# Nanobody design against a dual specificity phosphatase domain protein from Adineta

The target was a dual specificity phosphatase catalytic domain-containing protein from Adineta, possibly just one domain of it.

Target sequence: MGQGMSEVASGVYVTSALVARQSKVLDEFGITHVISIQAKPINPFAHREYLLIPAKDHVSQDLLQFAGQCNDFIHSARLNQGKVLIHW

Starting nanobody, numbered sequentially along the chain: QVQLQESGGGLVQAGGSLRLSCAASRSDVLPYQMNWYRQPPGMQRELVATILLRRPTFYADSVKGRFTISRDRARNTVYLQMNSLKPEDTGVYYCNAWIEDPGDSDLDDYWGQGTQVTVSS

Folding the sequences together gives this model.
């Protein structure tokens, strides 16, 4: 069930919303931080940090406005030796 | 079912300060993430500040060092302290919170109706 986990930078992974809902899979990869983009995430698991990016029907389709926030979140995770999963 | 209400907006001279508040209508819910957005006249709504459940904060570059987001967990209220205000800070400020939908364990985002901030030069 780890199918679809792609490491796009050191300690940064991309996957589907379906895989991101599986705490066991996230534990296997050591995921500590999650960015949920334009998705309704399942209730955040208590031992991980989540950054939630809203559905585009409330903001413009241009996600560039969130790039700085996401980069800051990823940087914060790396300073704490964490791993980041991004999904949508 | 959950409603967000902003308050604290108004007219202020450049260099001044305002404190915005946003209260959730229920204290028995847990907002996982709370945000302030603003919409300047004739422009798109833009992210200003974010506070996460465990208190990490993030800010737009244009407000770093001048604005501070904070929350009161007991009252499900988020604040935005705005110091050293500039005319370009003028706009409608919106509160946004991510709260668990009852019955399906998914999070959904809720929006307030906005409060006007006007900074005169």
């Amino acid at each position: 069930m780890g199918q679809g986990m792609s490491e796009v930078a050191s300690g940064v992974y991309v996957t589907s919303a379906l895989v991101a809902r599986q705490s066991k899979v996230l534990d296997e990869f050591g995921i500590t931080h999650v960015i949920s983009i334009q998705a309704k995430p399942i209730n955040p698991f208590a031992h991980r940090e989540y950054l939630l990016i809203p559905a585009k029907d409330h903001v413009s389709q241009d996600l560039l406005q969130f790039a700085g926030q996401c980069n800051d979140f990823i940087h914060s995770a790396r300073l704490n030796q964490g791993k980041v999963l991004i999904h949508w | 079912q959950v409603q967000l209400q902003e308050s604290g907006g108004g007219l202020v001279q450049a260099g001044g300060s305002l404190r915005l508040s946003c209260a959730a209508s229920r204290s028995d819910v847990l907002p996982y993430q709370m945000n302030w957005y603003r919409q300047p006249p004739g422009m798109q709504r833009e992210l200003v500040a974010t506070i996460l459940l465990r208190r990490p904060t993030f800010y737009a570059d244009s407000v770093k060092g001048r604005f501070t987001i904070s929350r009161d967990r007991a009252r499900n209220t988020v604040y935005l302290q705005m110091n050293s205000l500039k005319p370009e800070d003028t706009g409608v400020y919106y509160c946004n919170a991510w709260i668990e939908d009852p019955g399906d364990s998914d999070l959904d985002d809720y929006w307030g109706q906005g409060t006007q901030v006007t900074v005169s030069s």

All structures and binding effects described here were computed, not measured.

## 1. F58A/L107I

F58A/L107I ranked far lower than the starting design, which remained the baseline. The binder's F58, in CDR2, had packed against target helix residues D72 and F73. Its L107, in CDR3, had touched target P41 and P44 and formed a backbone hydrogen bond with P41. The variant had no reliable pose, so either the missing ring or the altered branching could have been responsible.

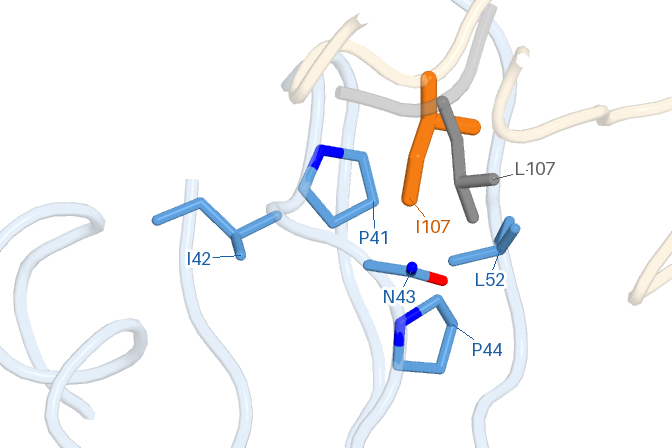
L107I overlaid on the baseline pose near target P41 and P44, with the old side chain gray, the new one orange and target residues blue. Here and below, any dashes link polar atoms that lie close in one sampled model; a bond that most other predictions lack is treated as absent in the text.

## 2. W98F/D109I

W98F/D109I was predicted to be neutral and was not kept. In CDR3, F98 preserved the tryptophan's packing on target L52 and P54 and also reached P41, suggesting that a smaller ring sufficed. I109 touched target P41 and P54, where the aspartate had lacked a steady partner. The added hydrophobic contact brought no net gain.

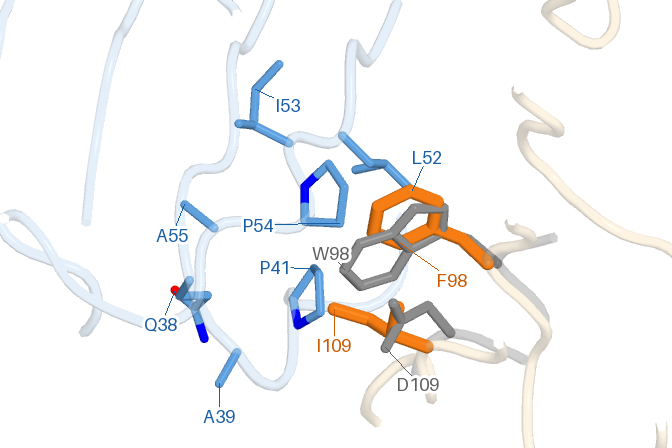
W98F/D109I beside target P41, L52, I53 and P54.

## 3. S105R/L107Y

S105R/L107Y was predicted to weaken binding, and the baseline stood. The binder's S105 had only grazed target loop residues P41 to N43, while L107 lay against the loop's prolines. Two larger side chains may have crowded this loop, although the model placed the variant too uncertainly to show it.

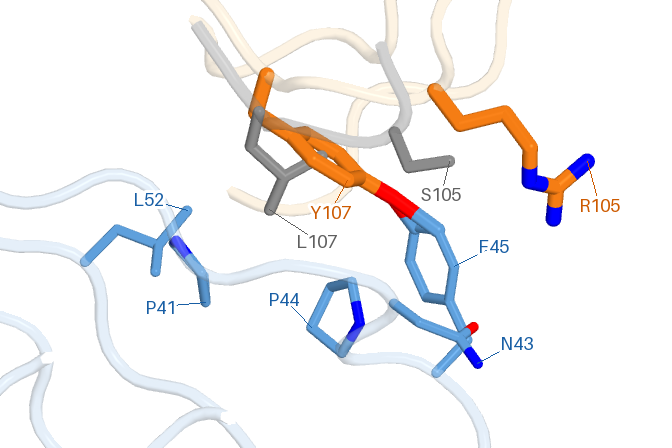
S105R/L107Y near target P41, N43 and P44.

## 4. Q33Y/R54K

Q33Y/R54K was predicted to be strongly deleterious. Both positions had engaged a target strand: Q33 in CDR1 packed on target L52 and hydrogen-bonded to its backbone, and R54 in CDR2 formed a salt bridge with target E49. Tyrosine lacks glutamine's amide, and lysine keeps arginine's charge with less reach. No dependable pose emerged to separate these effects.

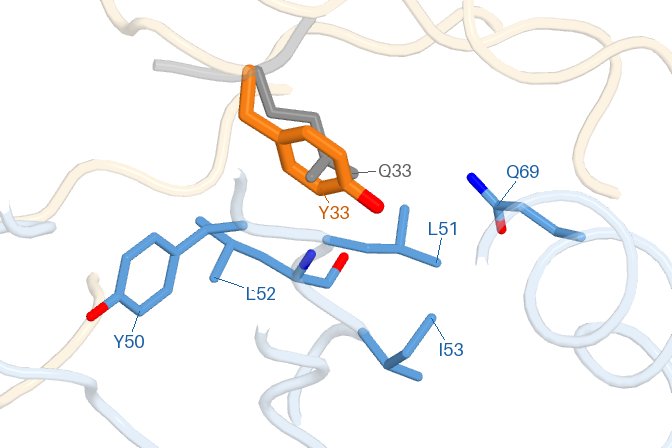
Q33Y superimposed on the baseline pose beside target Y50 to I53.

## 5. P56L/F58D

P56L/F58D ranked far below the baseline, and its pose was uncertain. The binder's P56 had scarcely contacted target E49, but proline may have helped shape CDR2. Aspartate at position 58 replaced a ring with a negative charge where target D72 had been a neighbor, a plausible source of repulsion.

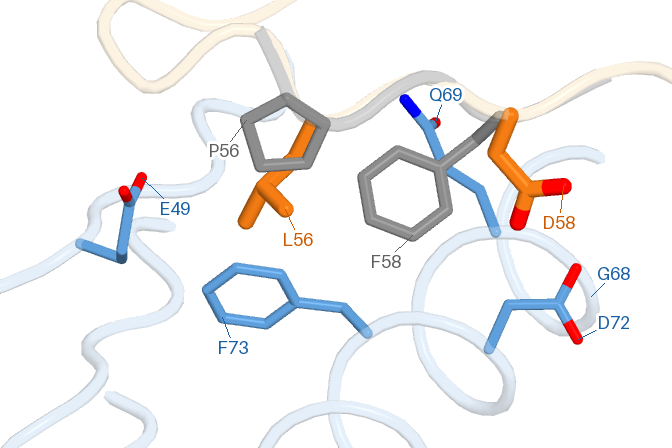
P56L/F58D laid onto the baseline pose, with target E49, D72 and F73.

## 6. Q33E/N35Q

Q33E/N35Q was predicted to destabilize the complex severely, and no binding mode could be trusted. Glutamate has nearly glutamine's shape but normally cannot donate a hydrogen bond, so it may have been unable to replace the binder's Q33 at the backbone of target L52. N35Q lengthened a CDR1 residue that had only brushed target Q69, and its share was unknown.

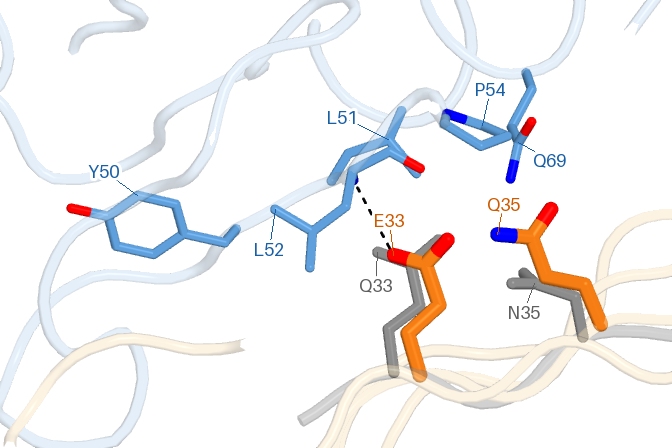
Q33E/N35Q near target L51, L52 and Q69.

## 7. L52Y/F58D

With L52Y/F58D, the nanobody was predicted to bind more weakly. Its L52 and F58 had both rested on target F73, and the mutations made that CDR2 surface more polar. No reliable pose resulted. F58D was shared with step 5, which made it a suspect without clearing L52Y.

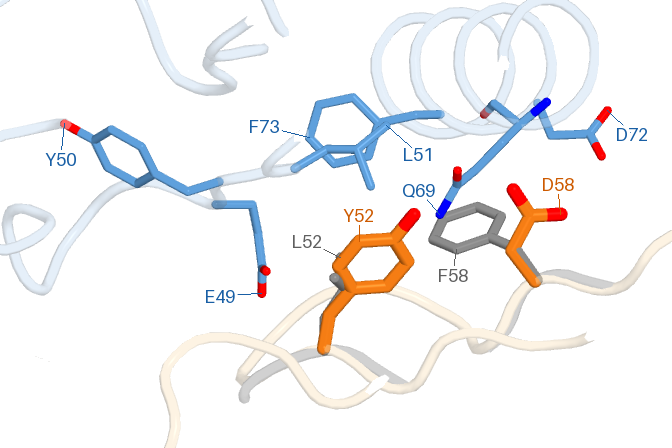
L52Y/F58D overlaid on the baseline pose near target Q69, D72 and F73.

## 8. L52W/D108E

L52W/D108E ranked about level with the baseline and was not adopted. The binder's W52 packed on target L51 and Q69 instead of F73, and E108 retained the aspartate's salt bridge with target K40. Binder R55 picked up target E49 and F73, while F58 lost F73 and K64 lost its salt bridge with target D72. These exchanges may have roughly cancelled.

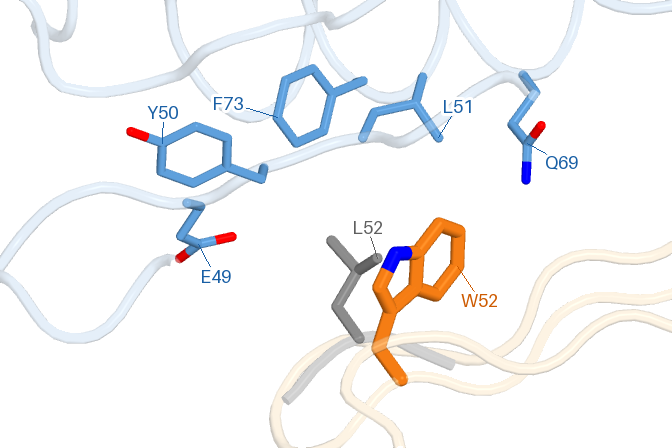
L52W among target L51, Q69 and F73.

## 9. Q33I/N35T

Q33I/N35T was predicted to weaken binding greatly and left the pose unresolved. Isoleucine could offer packing against target L52 but no side-chain hydrogen bond, while threonine shortened a residue at the margin of target Q69. Tyrosine, glutamate and isoleucine at binder position 33 had now all accompanied large losses. This pointed to the glutamine amide, although each came with another mutation.

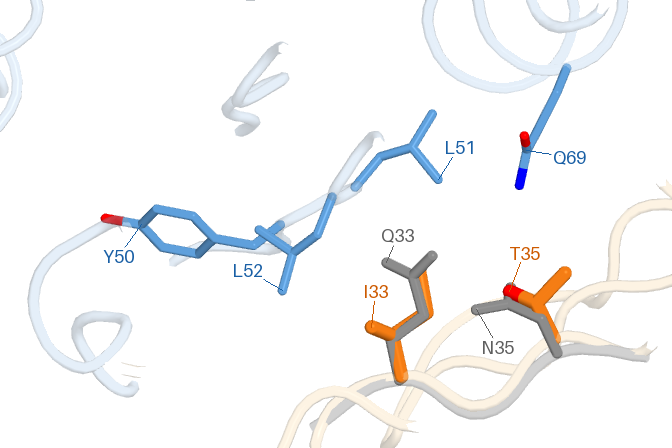
Q33I/N35T placed on the baseline pose beside target L52 and Q69.

## 10. Y32S/T50S

Y32S/T50S ranked lower than the baseline, with no well-defined pose. The binder's Y32 had packed on target P44, and its T50 had hydrogen-bonded to target Q69. Serine preserves threonine's hydroxyl but cannot replace an aromatic ring lying on a proline, so Y32S seemed the likelier cause.

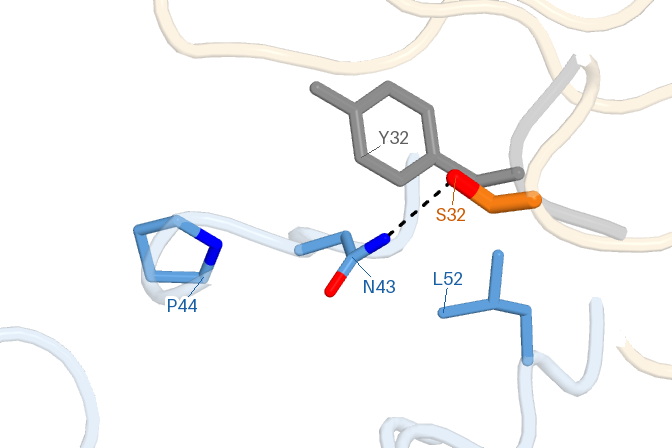
Y32S near target N43, P44 and L52.

## 11. F58L/L107W

F58L/L107W was predicted to be deleterious. Both binder positions stayed hydrophobic, but position 58 lost its ring beside target F73, and position 107 became much bulkier beside target P41 and P44. The pose was again unreliable. Together with steps 1 and 3, this hinted that shape mattered beyond hydrophobicity, though neither position was changed alone.

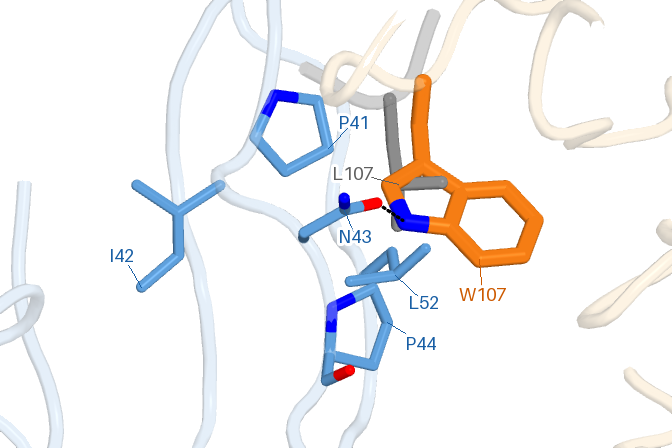
L107W beside the target loop from P41 to P44.

## 12. R55G/D106E

R55G/D106E was predicted to strengthen binding and became the baseline. Binder position 55 had no steady target contact before or after. E106 kept the aspartate's packing on target K40 without its salt bridge to R21, and binder L107 gained contact with target N43. These contacts did not readily explain the gain. Glycine may have eased the CDR2 turn, or glutamate may have suited CDR3 better.

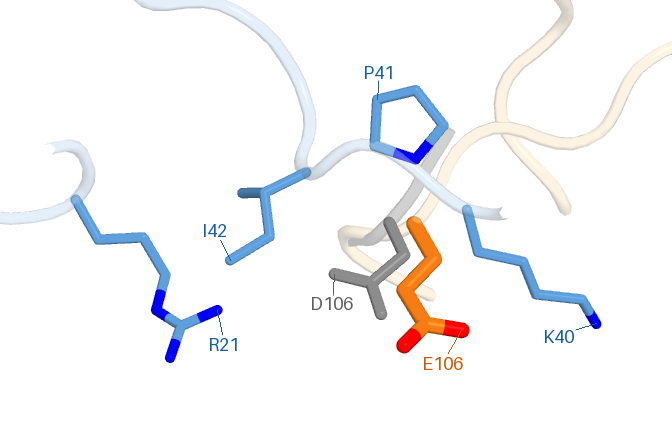
D106E near target R21, K40 and I42.

## 13. T50S/L53N

T50S/L53N ranked higher and was carried forward. The binder's S50 maintained the hydrogen bond to target Q69, supporting the suspicion that Y32S had caused the loss in step 10. N53 made no steady contact, where leucine had only skimmed target E49, so it may have suited an exposed position.

Nearby, binder F58 gained target G68 and lost F73, and W98 gained target I53. Binder L52 and P56 lost target L51 and E49, respectively. Neither mutation could be credited alone for this rearrangement.

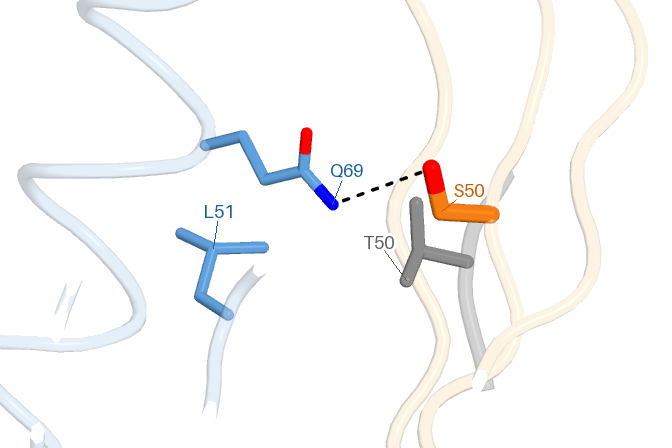
T50S beside target L51 and Q69.

## 14. R54I/S105A

R54I/S105A was predicted to bind far more weakly than the new baseline. The binder's I54 still packed on target E49 but could not form a salt bridge. A105 preserved the backbone hydrogen bond that S105 by then made with target N43. The lost charge pair was therefore the likelier explanation. The lysine variant in step 4 had also fared poorly, so charge alone might not suffice.

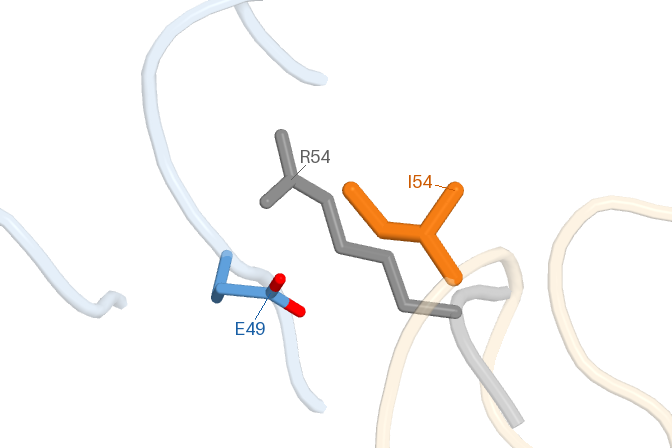
R54I next to target E49.

## 15. E106D/D109N

E106D/D109N was predicted to destabilize the complex and was dropped. In the current baseline, binder E106 formed a salt bridge with target R21 and packed on I42, whereas the shorter aspartate packed only on K40. N109 had no steady partner, replacing slight contacts with target P54, A55 and H58. Binder W98 also shifted from target I53 toward A39 and P41. The result agreed with step 12 in favoring glutamate at 106, without isolating it.

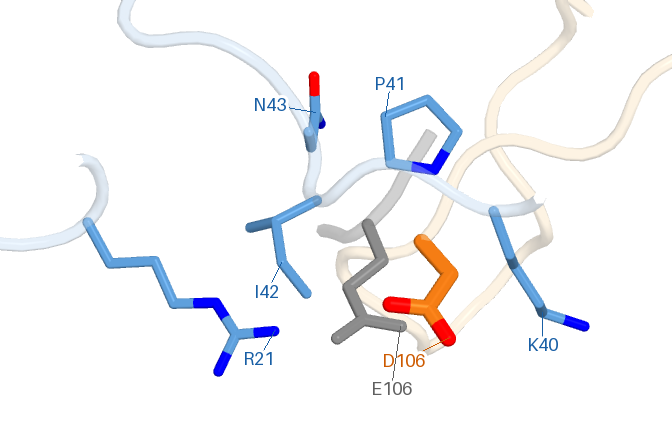
E106D near target R21, K40 and I42.

## 16. S50R/S105Y

S50R/S105Y ranked far lower, although both binder positions kept their hydrogen bonds: R50 to target Q69, and Y105 through its backbone to target N43. The tyrosine even added packing on N43. However, framework residues Y37 and L47 lost target F66, and binder R54 exchanged its E49 salt bridge for a hydrogen bond to the backbone of target H47. The added bulk may have displaced the nanobody, at a cost that new packing on target L51 and F73 did not offset.

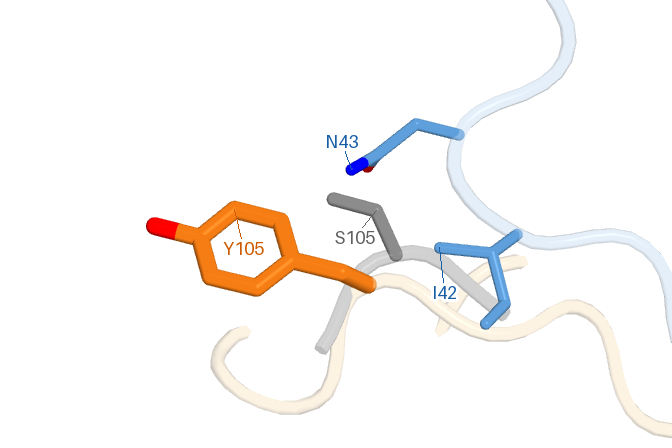
S105Y beside target I42 and N43.

## 17. W98F/E100W

W98F/E100W was predicted to be beneficial and became the baseline. The binder's F98 preserved packing on target L52, I53 and P54. At position 100, glutamate had touched only target F45, while tryptophan spread across I42, N43, P44 and F45, a largely nonpolar loop suited to a broad ring.

The gain came despite the loss of the E106 salt bridge to target R21 and the backbone bonds from S105 and L107 to target N43 and P41. W98F had been part of a neutral pair in step 2, making E100W the likelier contributor, though it was never tested alone.

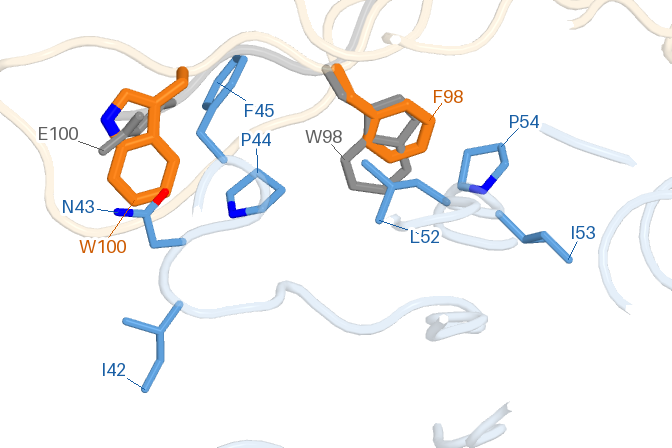
W98F/E100W against target I42 to F45 and L52 to P54.

## 18. F58K/D108L

F58K/D108L was predicted to weaken binding and was not kept. The binder's F58 had packed on target G68 and Q69, whereas K58 left G68, retained Q69 and formed a salt bridge with D72. L108 hardly reached target K40, which the aspartate had engaged in a salt bridge. The new charge pair apparently did not compensate for losing the ring, the K40 pairing, or both.

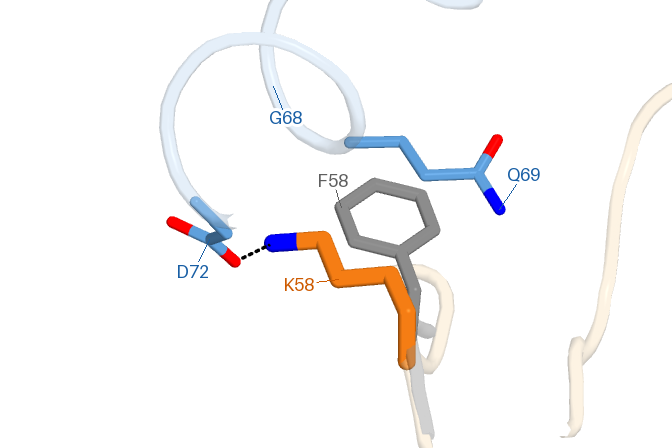
F58K beside target G68, Q69 and D72.

## Final design and target preferences

The best design came from step 17 and carried T50S/L53N/R55G/W98F/E100W/D106E. It ranked far higher than the start, and its interface was modelled with confidence.

Final sequence: QVQLQESGGGLVQAGGSLRLSCAASRSDVLPYQMNWYRQPPGMQRELVASILNRGPTFYADSVKGRFTISRDRARNTVYLQMNSLKPEDTGVYYCNAFIWDPGDSELDDYWGQGTQVTVSS

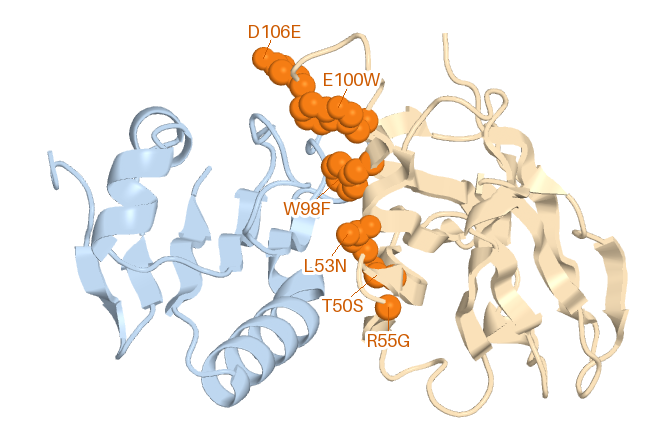
The final complex, with the target pale blue, the binder pale orange and side chains that differ from the start as orange spheres.

The predictions favored aromatic and aliphatic cover for the target's I42 to F45 loop, supplied by binder W100, Y32, L30 and L107. Along the target strand, they favored Q33 hydrogen-bonding to the L52 backbone and an aromatic residue at 98 over L52 to P54. Binder Y32 also bonded to the backbones of target P44 and Y50.

At the target helix, they favored a small hydroxyl residue at binder position 50 for Q69, and phenylalanine at 58 against G68 and Q69. Binder L52 covered target L51 and F73, while framework Y37 and L47 covered F66. The favored charge pairs were binder R54 with target E49 and an acid at 108 with target K40. Glutamate was preferred at 106, though it had no steady contact in the final model.

The predictions argued against replacing binder Y32, Q33, R54, F58 or L107, removing the charge at 108, or adding bulk at 50 and 105. Because every step paired two mutations, these single-position preferences remained inferences.